Engineer: The target is hydrogenase maturation factor HypA from Aquifex aeolicus.

Target sequence: MHEFSIVQSLLTLIEDYARENNAKSVTKVVVSIGVLSGVEPHLLEMAFNTFKEGTVAEKAELIMEIEKLKIKCMDCGKESEKEELNMLCPGCGSLNTQIISGQDMFLKSLELEVD

Starting minibinder: GLGGVKEPGPGAPNRYRFTIPIDLSPKHTIAEHVDFFTRLARRSRTEEQLDRAYDIMVAMVEEEAPPAEAARARAAMDRVYERALARIRREAAQ

Backbone model:
Amino acid sequence: MHEFSIVQSLLTLIEDYARENNAKSVTKVVVSIGVLSGVEPHLLEMAFNTFKEGTVAEKAELIMEIEKLKIKCMDCGKESEKEELNMLCPGCGSLNTQIISGQDMFLKSLELEVD
Amino acid sequence: GLGGVKEPGPGAPNRYRFTIPIDLSPKHTIAEHVDFFTRLARRSRTEEQLDRAYDIMVAMVEEEAPPAEAARARAAMDRVYERALARIRREAAQ
């Protein structure tokens, strides 16, 4: 149910934006999916297509962008984009690192059609 | 307002693009789940659409809520479901 919970948040935001702007329809939805978010893109798309029926977003195109893991090493200060999904600094081997990106999901943009 | 950057969209004067970067939380209150189901049910045009939304949202509520709260939410969603089902059946019979 994780992807359906995400789509509940997504569609709630979409409906709020459409209402505030008196939109006739939503034509495009761009989301960012962090590699560590636990979200499967195919399941998210299926969940979106299921819940969008009858809404202002019924005919919207969903565009999913994958966000890579980026970390900041607190020992050497380097920021690194990671291909391997671990918390090791590739510069110095430290485990004292913090995630900068790749953990979350966010709504990046909407396109609305207004009367 | 809701925020974000609003600008004209490509190709048509009646289209607008919003650049938003708003986090999508998977967390909801049980009341938010019931409200969301109510909106889905009101917009459902077929029994299949309504049943699918009901099954998914009931499963979420039952997984996330303590039993007493889940039972109250389920009862509320059942009332919404029955109203929507009756509407769909009336419209299909016309």
């Amino acid at each position: 149910m994780h992807e359906f919970s995400i789509v509940q948040s997504l569609l709630t935001l979409i409906e709020d934006y459409a209402r505030e702007n008196n939109a006739k329809s939503v034509t495009k939805v761009v989301v960012s999916i962090g590699v560590l978010s636990g979200v499967e893109p195919h399941l998210l798309e299926m969940a979106f297509n299921t819940f969008k029926e009858g809404t202002v977003a019924e005919k919207a195109e969903l565009i999913m962008e994958i966000e890579k893991l980026k970390i900041k090493c607190m020992d050497c200060g380097k920021e690194s984009e990671k291909e391997e999904l671990n918390m090791l600094c590739p510069g110095c081997g430290s485990l004292n690192t913090q995630i900068i990106s790749g953990q979350d999901m966010f709504l990046k943009s909407l396109e609305l059609e207004v009367d | 307002g809701l925020g974000g950057v609003k600008e004209p969209g490509p190709g048509a004067p009646n289209r607008y693009r919003f650049t938003i970067p708003i986090d999508l939380s998977p967390k909801h209150t049980i009341a938010e789940h019931v409200d969301f189901f109510t909106r889905l049910a009101r917009r459902s045009r077929t029994e299949e659409q309504l049943d699918r939304a009901y099954d998914i949202m009931v499963a979420m509520v039952e997984e996330e809520a303590p039993p007493a709260e889940a039972a109250r939410a389920r009862a509320a969603m059942d009332r919404v479901y029955e109203r929507a089902l009756a509407r769909i059946r009336r419209e299909a019979a016309q």

Analyst: Every structure and binding outcome here is a computed prediction, not a measurement.

Engineer: What does D23K do? The binder's loop residue Asp23 sits near the target's Asp104.

Analyst: The variant is predicted to bind more tightly and becomes the current lead. Lys23 forms a salt bridge with Asp104 and rests against the target's Phe106. Relieving repulsion between two negative charges is a likely reason.

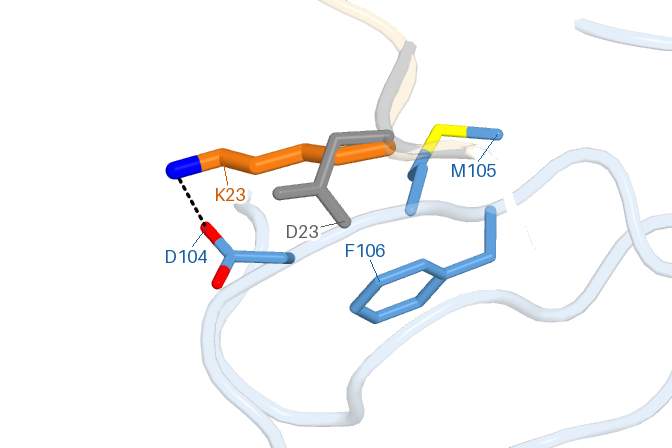
D23K beside target Asp104, Met105 and Phe106, with the old side chain gray, the new one orange and target residues blue. Each close-up shows one of several predicted models, with close polar atoms joined by dashes; the discussion ignores those that don't recur across predictions.

Engineer: And G1H+E64Q? Terminal Gly1 grazes target Glu20, and Glu64, in the second helix, grazes target Ser5.

Analyst: Predicted binding is about the same, so neither change stays. His1 remains peripheral, while Gln64 hydrogen-bonds to Ser5. That bond may merely replace one with water.

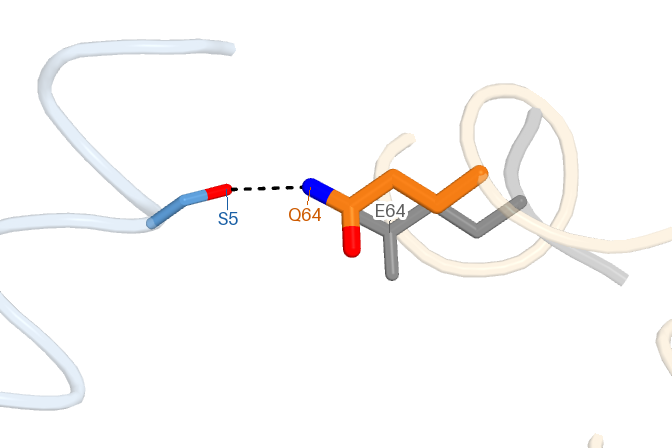
E64Q beside target Ser5.

Engineer: What about K23P+Q49H? Lys23 contacts target Asp104 and Phe106, while Gln49, in the second helix, just reaches target Glu53.

Analyst: The modelled interface deteriorates, and the current lead stands. Pro23 keeps Phe106 but loses the salt bridge. His49 lies against Glu53 and hydrogen-bonds to the backbone of target Thr50. This pair alone cannot show which change is responsible.

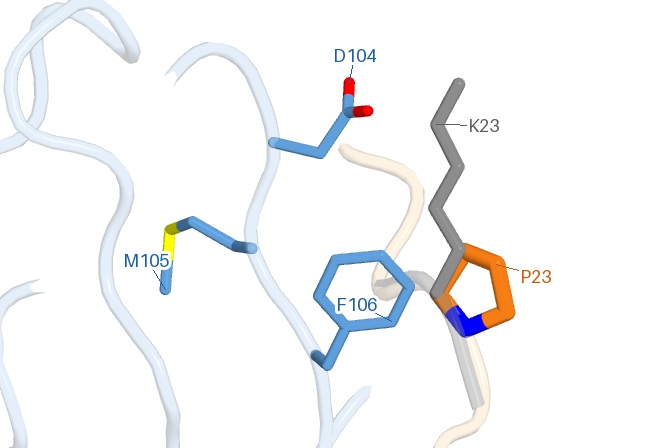
K23P beside target Asp104, Met105 and Phe106.

Engineer: P10K+I20H+K23Y alters three loop positions, including that lysine. Pro10 touches target Glu111, and Ile20 sits among target Tyr17, Leu107, Ser109 and Leu110, pairing backbones with Lys108.

Analyst: The modelled interface holds level, and the variant is set aside. Lys10 has no stable partner, His20 only brushes Leu107 and Lys108, and Tyr23 lies against target Asp104 and Phe106. The contacts don't explain why losing Ile20's packing is tolerated.

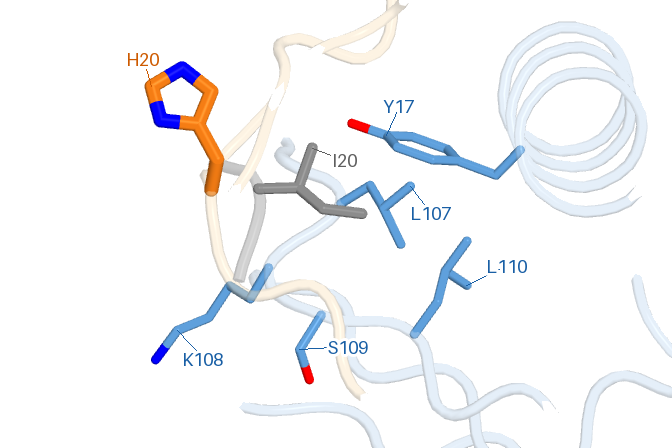
I20H with target Tyr17 and Leu107 through Leu110.

Engineer: How does F18L+L24F fare? Strand residue Phe18 touches target Tyr17, Asn21 and Leu112. Loop residue Leu24 nestles between the target's helix, at Ile6, Ser9 and Leu10, and its strand, at Met105 through Leu107.

Analyst: It is predicted to bind slightly more weakly and is dropped. Leu18 loses Asn21, while Phe24 additionally reaches target Leu13. Both keep their backbone bonds. The ring may fit that groove less comfortably, though the two changes aren't separated here.

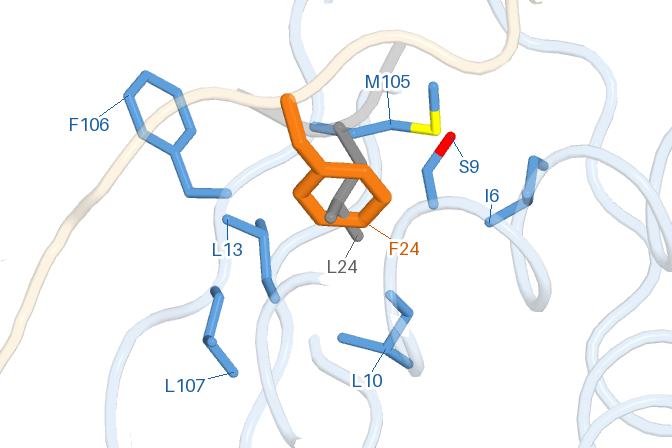
L24F among target Ile6, Leu10, Leu13 and Met105 through Leu107.

Engineer: And Y16R+P26A+Q49H? Strand residue Tyr16 pairs backbones with target Leu112 and touches Val114. Loop residue Pro26 rests on target His2 and Ile6, and Gln49 grazes target Glu53.

Analyst: Binding is predicted to be weaker, so the current lead stays. Arg16 keeps the tyrosine's contacts and hydrogen-bonds to target Asn21, while His49 again engages target Thr50 and Glu53. Ala26 trades its packing for a backbone bond to target Ser5, and binder Leu2 loses packing too. Those losses may outweigh the new bonds.

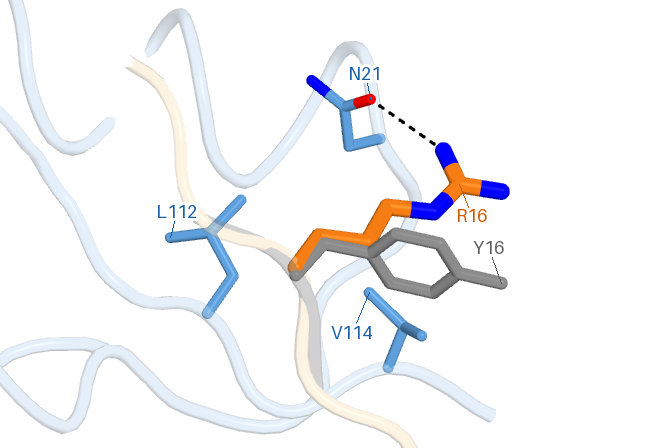
Y16R with target Asn21, Leu112 and Val114.

Engineer: What does K23P do alone, replacing the lysine that contacts target Asp104 and Phe106?

Analyst: Predicted binding is essentially unchanged, and Lys23 stays. Pro23 touches Phe106 without a salt bridge, suggesting that removing the aspartate matters more than adding a positive charge.

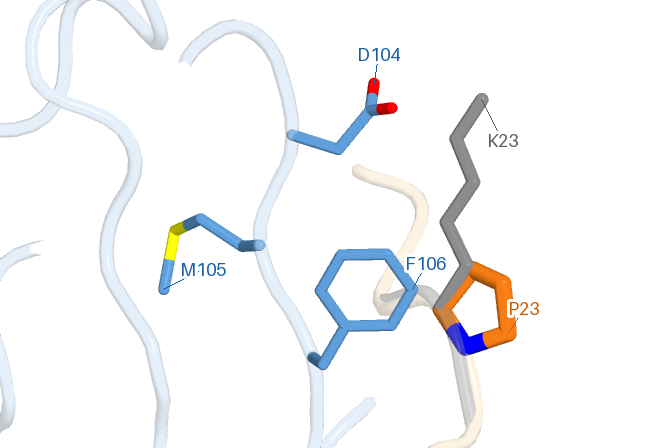
K23P near target Asp104, Met105 and Phe106.

Engineer: What about F36L? Phe36, in the first helix, lies against target Gln8, Leu11 and Phe51.

Analyst: This variant is predicted to bind far more weakly and is discarded. The binder can no longer be placed reliably, so its new contacts are unknown. Leucine is also hydrophobic, which suggests that this site needs the ring's size and flat shape.

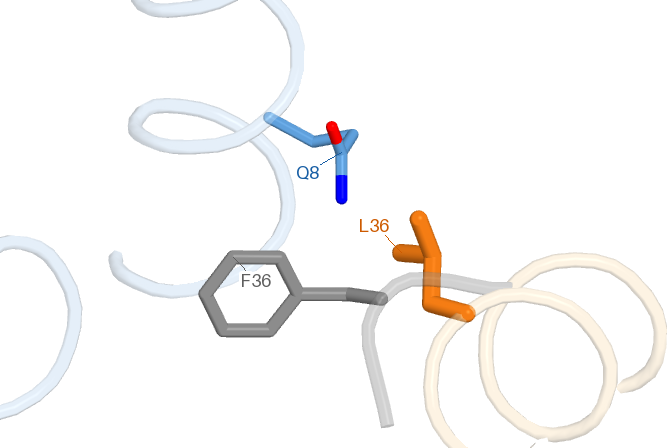
F36L near target Gln8, with the old binder laid onto the new pose.

Engineer: And P21F+L24D+M60W? Loop residue Pro21 skims target Phe106 through Lys108, Leu24 fills the groove by target Ile6 and Leu10, and Met60, in the second helix, touches target Met1, Phe4 and Ser5.

Analyst: The modelled interface deteriorates sharply, leaving no trustworthy arrangement, and nothing is kept. Burying aspartate's charge in a hydrophobic groove is a plausible cause, but either new aromatic residue could contribute.

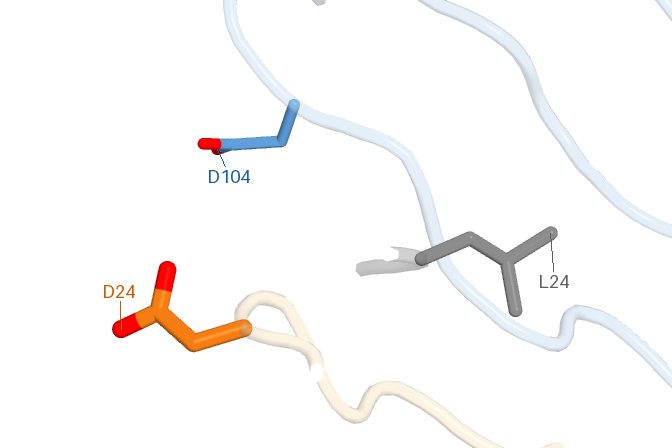
L24D near target Asp104, with the old binder superimposed on the new pose.

Engineer: How about G9I+Q49H+A53I? Gly9, in a loop, and Ala53, in the second helix, have no steady partners, and Gln49 grazes target Glu53.

Analyst: The modelled interface improves, making this the current lead. Ile9 touches target Glu111, Ile53 meets target Phe51, and His49 contacts Glu53 and bonds to target Thr50's backbone. The isoleucines may cover surface that smaller residues cannot reach. His49 also appears in two variants with weaker predicted binding, and no single change can take the credit.

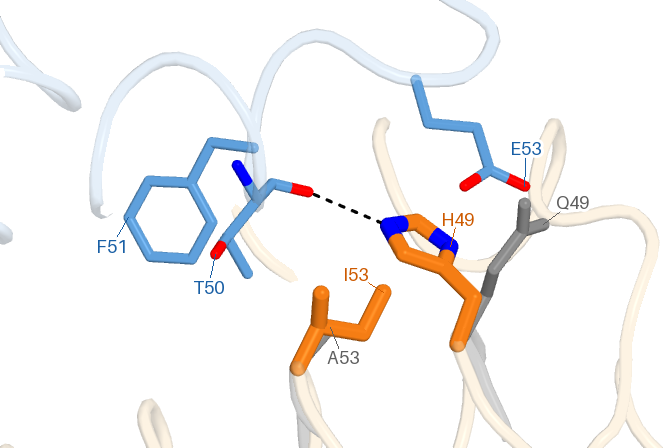
Q49H and A53I with target Thr50, Phe51 and Glu53.

Engineer: What does R15M+H33S+M60L do? Strand residue Arg15 contacts target Thr27 and Glu113 and forms a salt bridge with Glu111. In the helices, His33 hydrogen-bonds to target Gln8, and Met60 touches target Met1 and Phe4.

Analyst: Predicted binding hardly moves, so the current lead remains. Met15 touches Thr27 and Glu113, Ser33 preserves the Gln8 bond, and Leu60 retains only Met1. The replacements may preserve enough of each role.

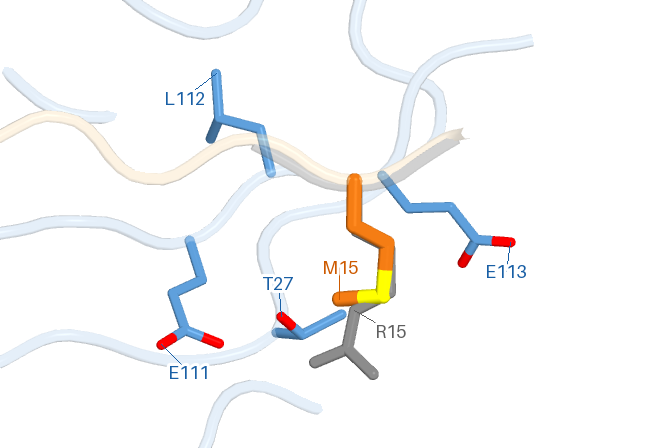
R15M with target Thr27 and Glu111 through Glu113.

Engineer: And I20P+K23P+L24F? All three loop residues run along the target's Asp104 to Leu110 stretch, where Ile20 pairs backbones with Lys108 and Leu24 with Met105.

Analyst: The variant is predicted to bind more weakly and is dropped. Pro20 loses steady contact, Pro23 keeps only target Phe106, and Phe24 reaches target Leu13 and Val31 but loses Leu107. Proline lacks an amide hydrogen and restricts the backbone, so two of them may disturb the pairing, though Phe24 could share the blame.

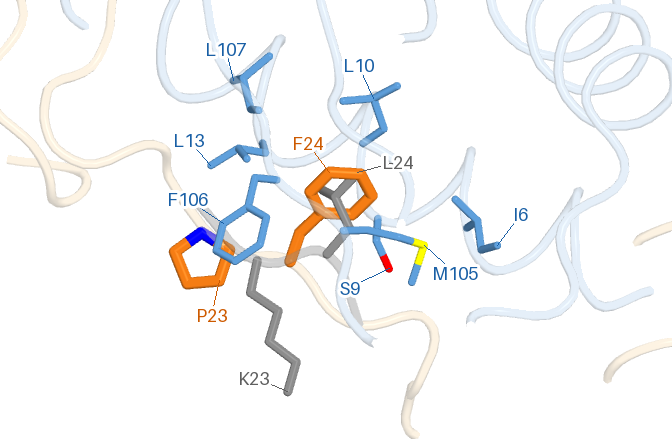
L24F and K23P with target Ile6, Leu10, Leu13 and Met105 through Leu107.

Engineer: What about R39Q? Arg39, in the first helix, hydrogen-bonds to target Thr12 and forms a salt bridge with target Glu15.

Analyst: The modelled interface is about as good as before, and Arg39 stays. Gln39 makes no lasting contact. The arginine's bonds may add little because water competes for them, or because binder Arg43 also pairs with Glu15.

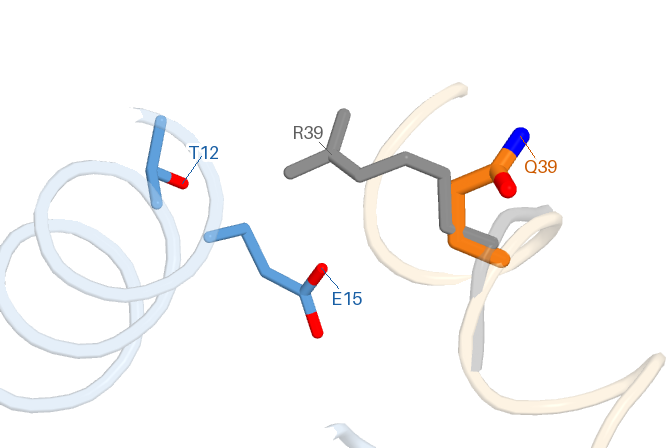
R39Q with target Thr12 and Glu15.

Engineer: How does P21N+P26D fare? In the loop, Pro21 skims target Phe106 through Lys108, and Pro26 rests on target His2 and Ile6.

Analyst: It is predicted to bind slightly more tightly and becomes the current lead. Binder Asn21 pairs backbones with target Leu107 and hydrogen-bonds to Lys108. Asp26 keeps the packing, adding a hydrogen bond to His2 and a backbone bond to target Ser5. Replacing prolines frees backbone amides, which may help at either position.

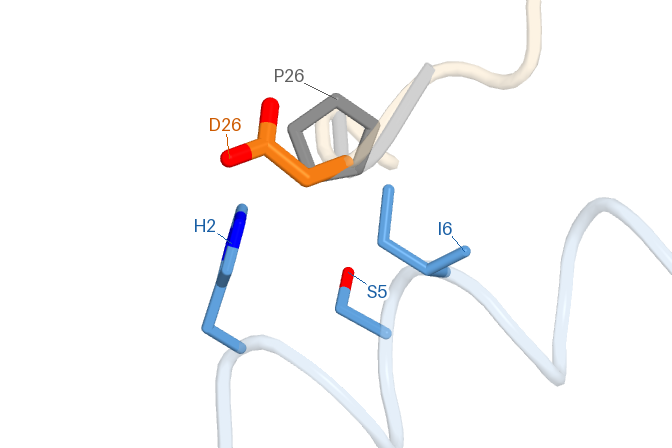
P26D with target His2, Ser5 and Ile6.

Engineer: And F18L alone? Phe18 touches the target's Tyr17, Asn21 and Leu112.

Analyst: Predicted binding stays about level, and Phe18 is retained. Leu18 loses target Asn21 but keeps Tyr17, Leu112 and the backbone pairing with target Leu110, so a smaller hydrophobic residue seems sufficient. This hints that L24F explains the slight predicted loss with F18L+L24F, although the background differs.

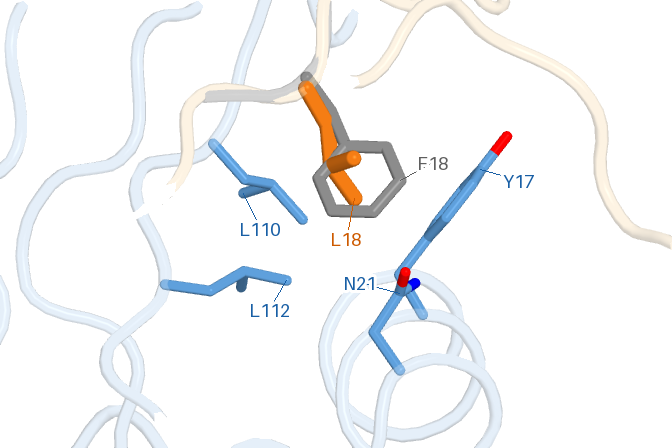
F18L with target Tyr17, Asn21, Leu110 and Leu112.

Engineer: What does R43G do? Arg43, in the first helix, forms a salt bridge with target Glu15 and lies against target Gly54 and Thr55.

Analyst: There is no clear shift in predicted binding, and the change isn't kept. Gly43 only brushes Gly54. Binder Arg39 still pairs with Glu15, so one arginine may suffice.

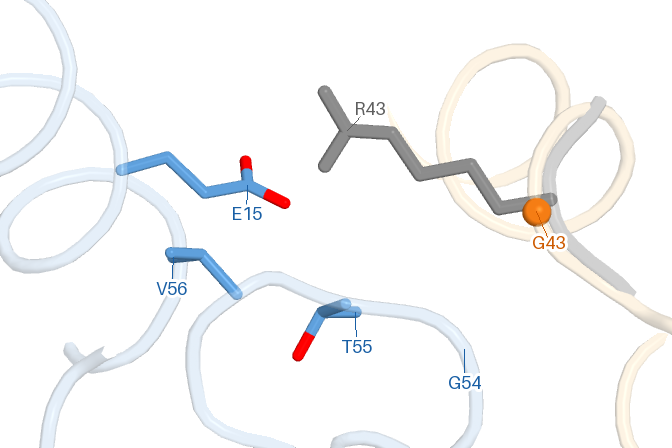
R43G with target Glu15 and Gly54 through Val56.

Engineer: What about K23P in the current lead, where Lys23 still contacts target Asp104 and Phe106?

Analyst: The modelled interface again holds steady, and Lys23 stays. Pro23 keeps only Phe106, reinforcing the inference that the salt bridge is dispensable.

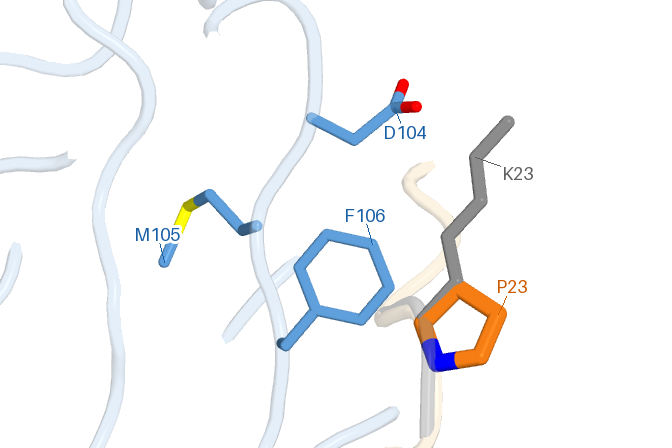
K23P alongside target Asp104, Met105 and Phe106.

Engineer: And G1Y+L40V+I53L? Gly1 grazes target Glu20, while Leu40 and Ile53 meet target Phe51 from the two helices.

Analyst: The modelled interface deteriorates slightly, so these are dropped. Tyr1 finds no stable partner, Leu53 still meets Phe51, and the shorter Val40 scarcely reaches it. Looser packing around that ring is a possible reason, though no change is isolated.

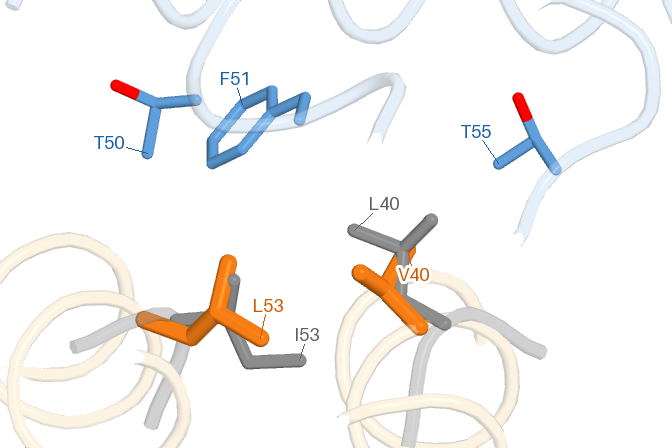
I53L and L40V with target Thr50, Phe51 and Thr55.

Engineer: Which design comes out best overall?

Analyst: The one carrying G9I+P21N+D23K+P26D+Q49H+A53I. It is predicted to bind far more tightly than the start, with a confidently modelled interface.

Its sequence: GLGGVKEPIPGAPNRYRFTINIKLSDKHTIAEHVDFFTRLARRSRTEEHLDRIYDIMVAMVEEEAPPAEAARARAAMDRVYERALARIRREAAQ

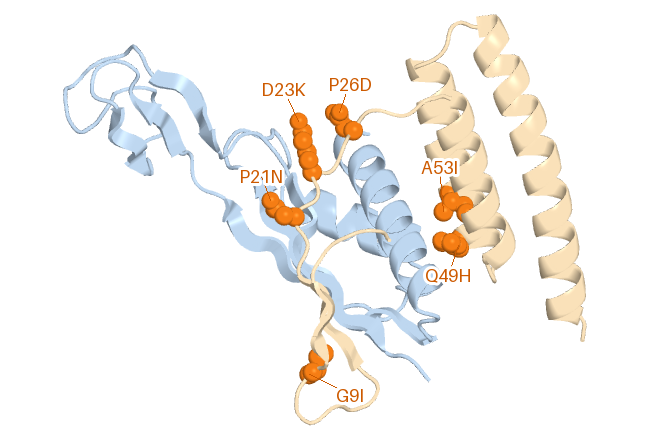
The whole final complex, with the target pale blue, the binder pale orange and side chains that differ from the start as orange spheres.

Engineer: So what does this target want from a binder?

Analyst: The predictions favor an extended binder segment, residues 14 to 24, pairing backbones along the target's Met105 to Val114. Binder position 18 accepts phenylalanine or leucine, and leucine appears to suit the hydrophobic groove at 24. Position 23 tolerates several side chains, but aspartate is best avoided beside target Asp104. Asn21 and Asp26 in the binder are together slightly preferred to prolines.

On the binder's helices, the predictions favor aromatic Phe36, with Leu40 and Ile53 adding hydrophobic packing around target Phe51. Either arginine facing target Glu15 can go individually. The clearest thing to avoid is shrinking Phe36 to leucine. Aspartate or phenylalanine at binder position 24, proline at 20 and valine at 40 also look unfavorable, although that evidence comes only from combined changes.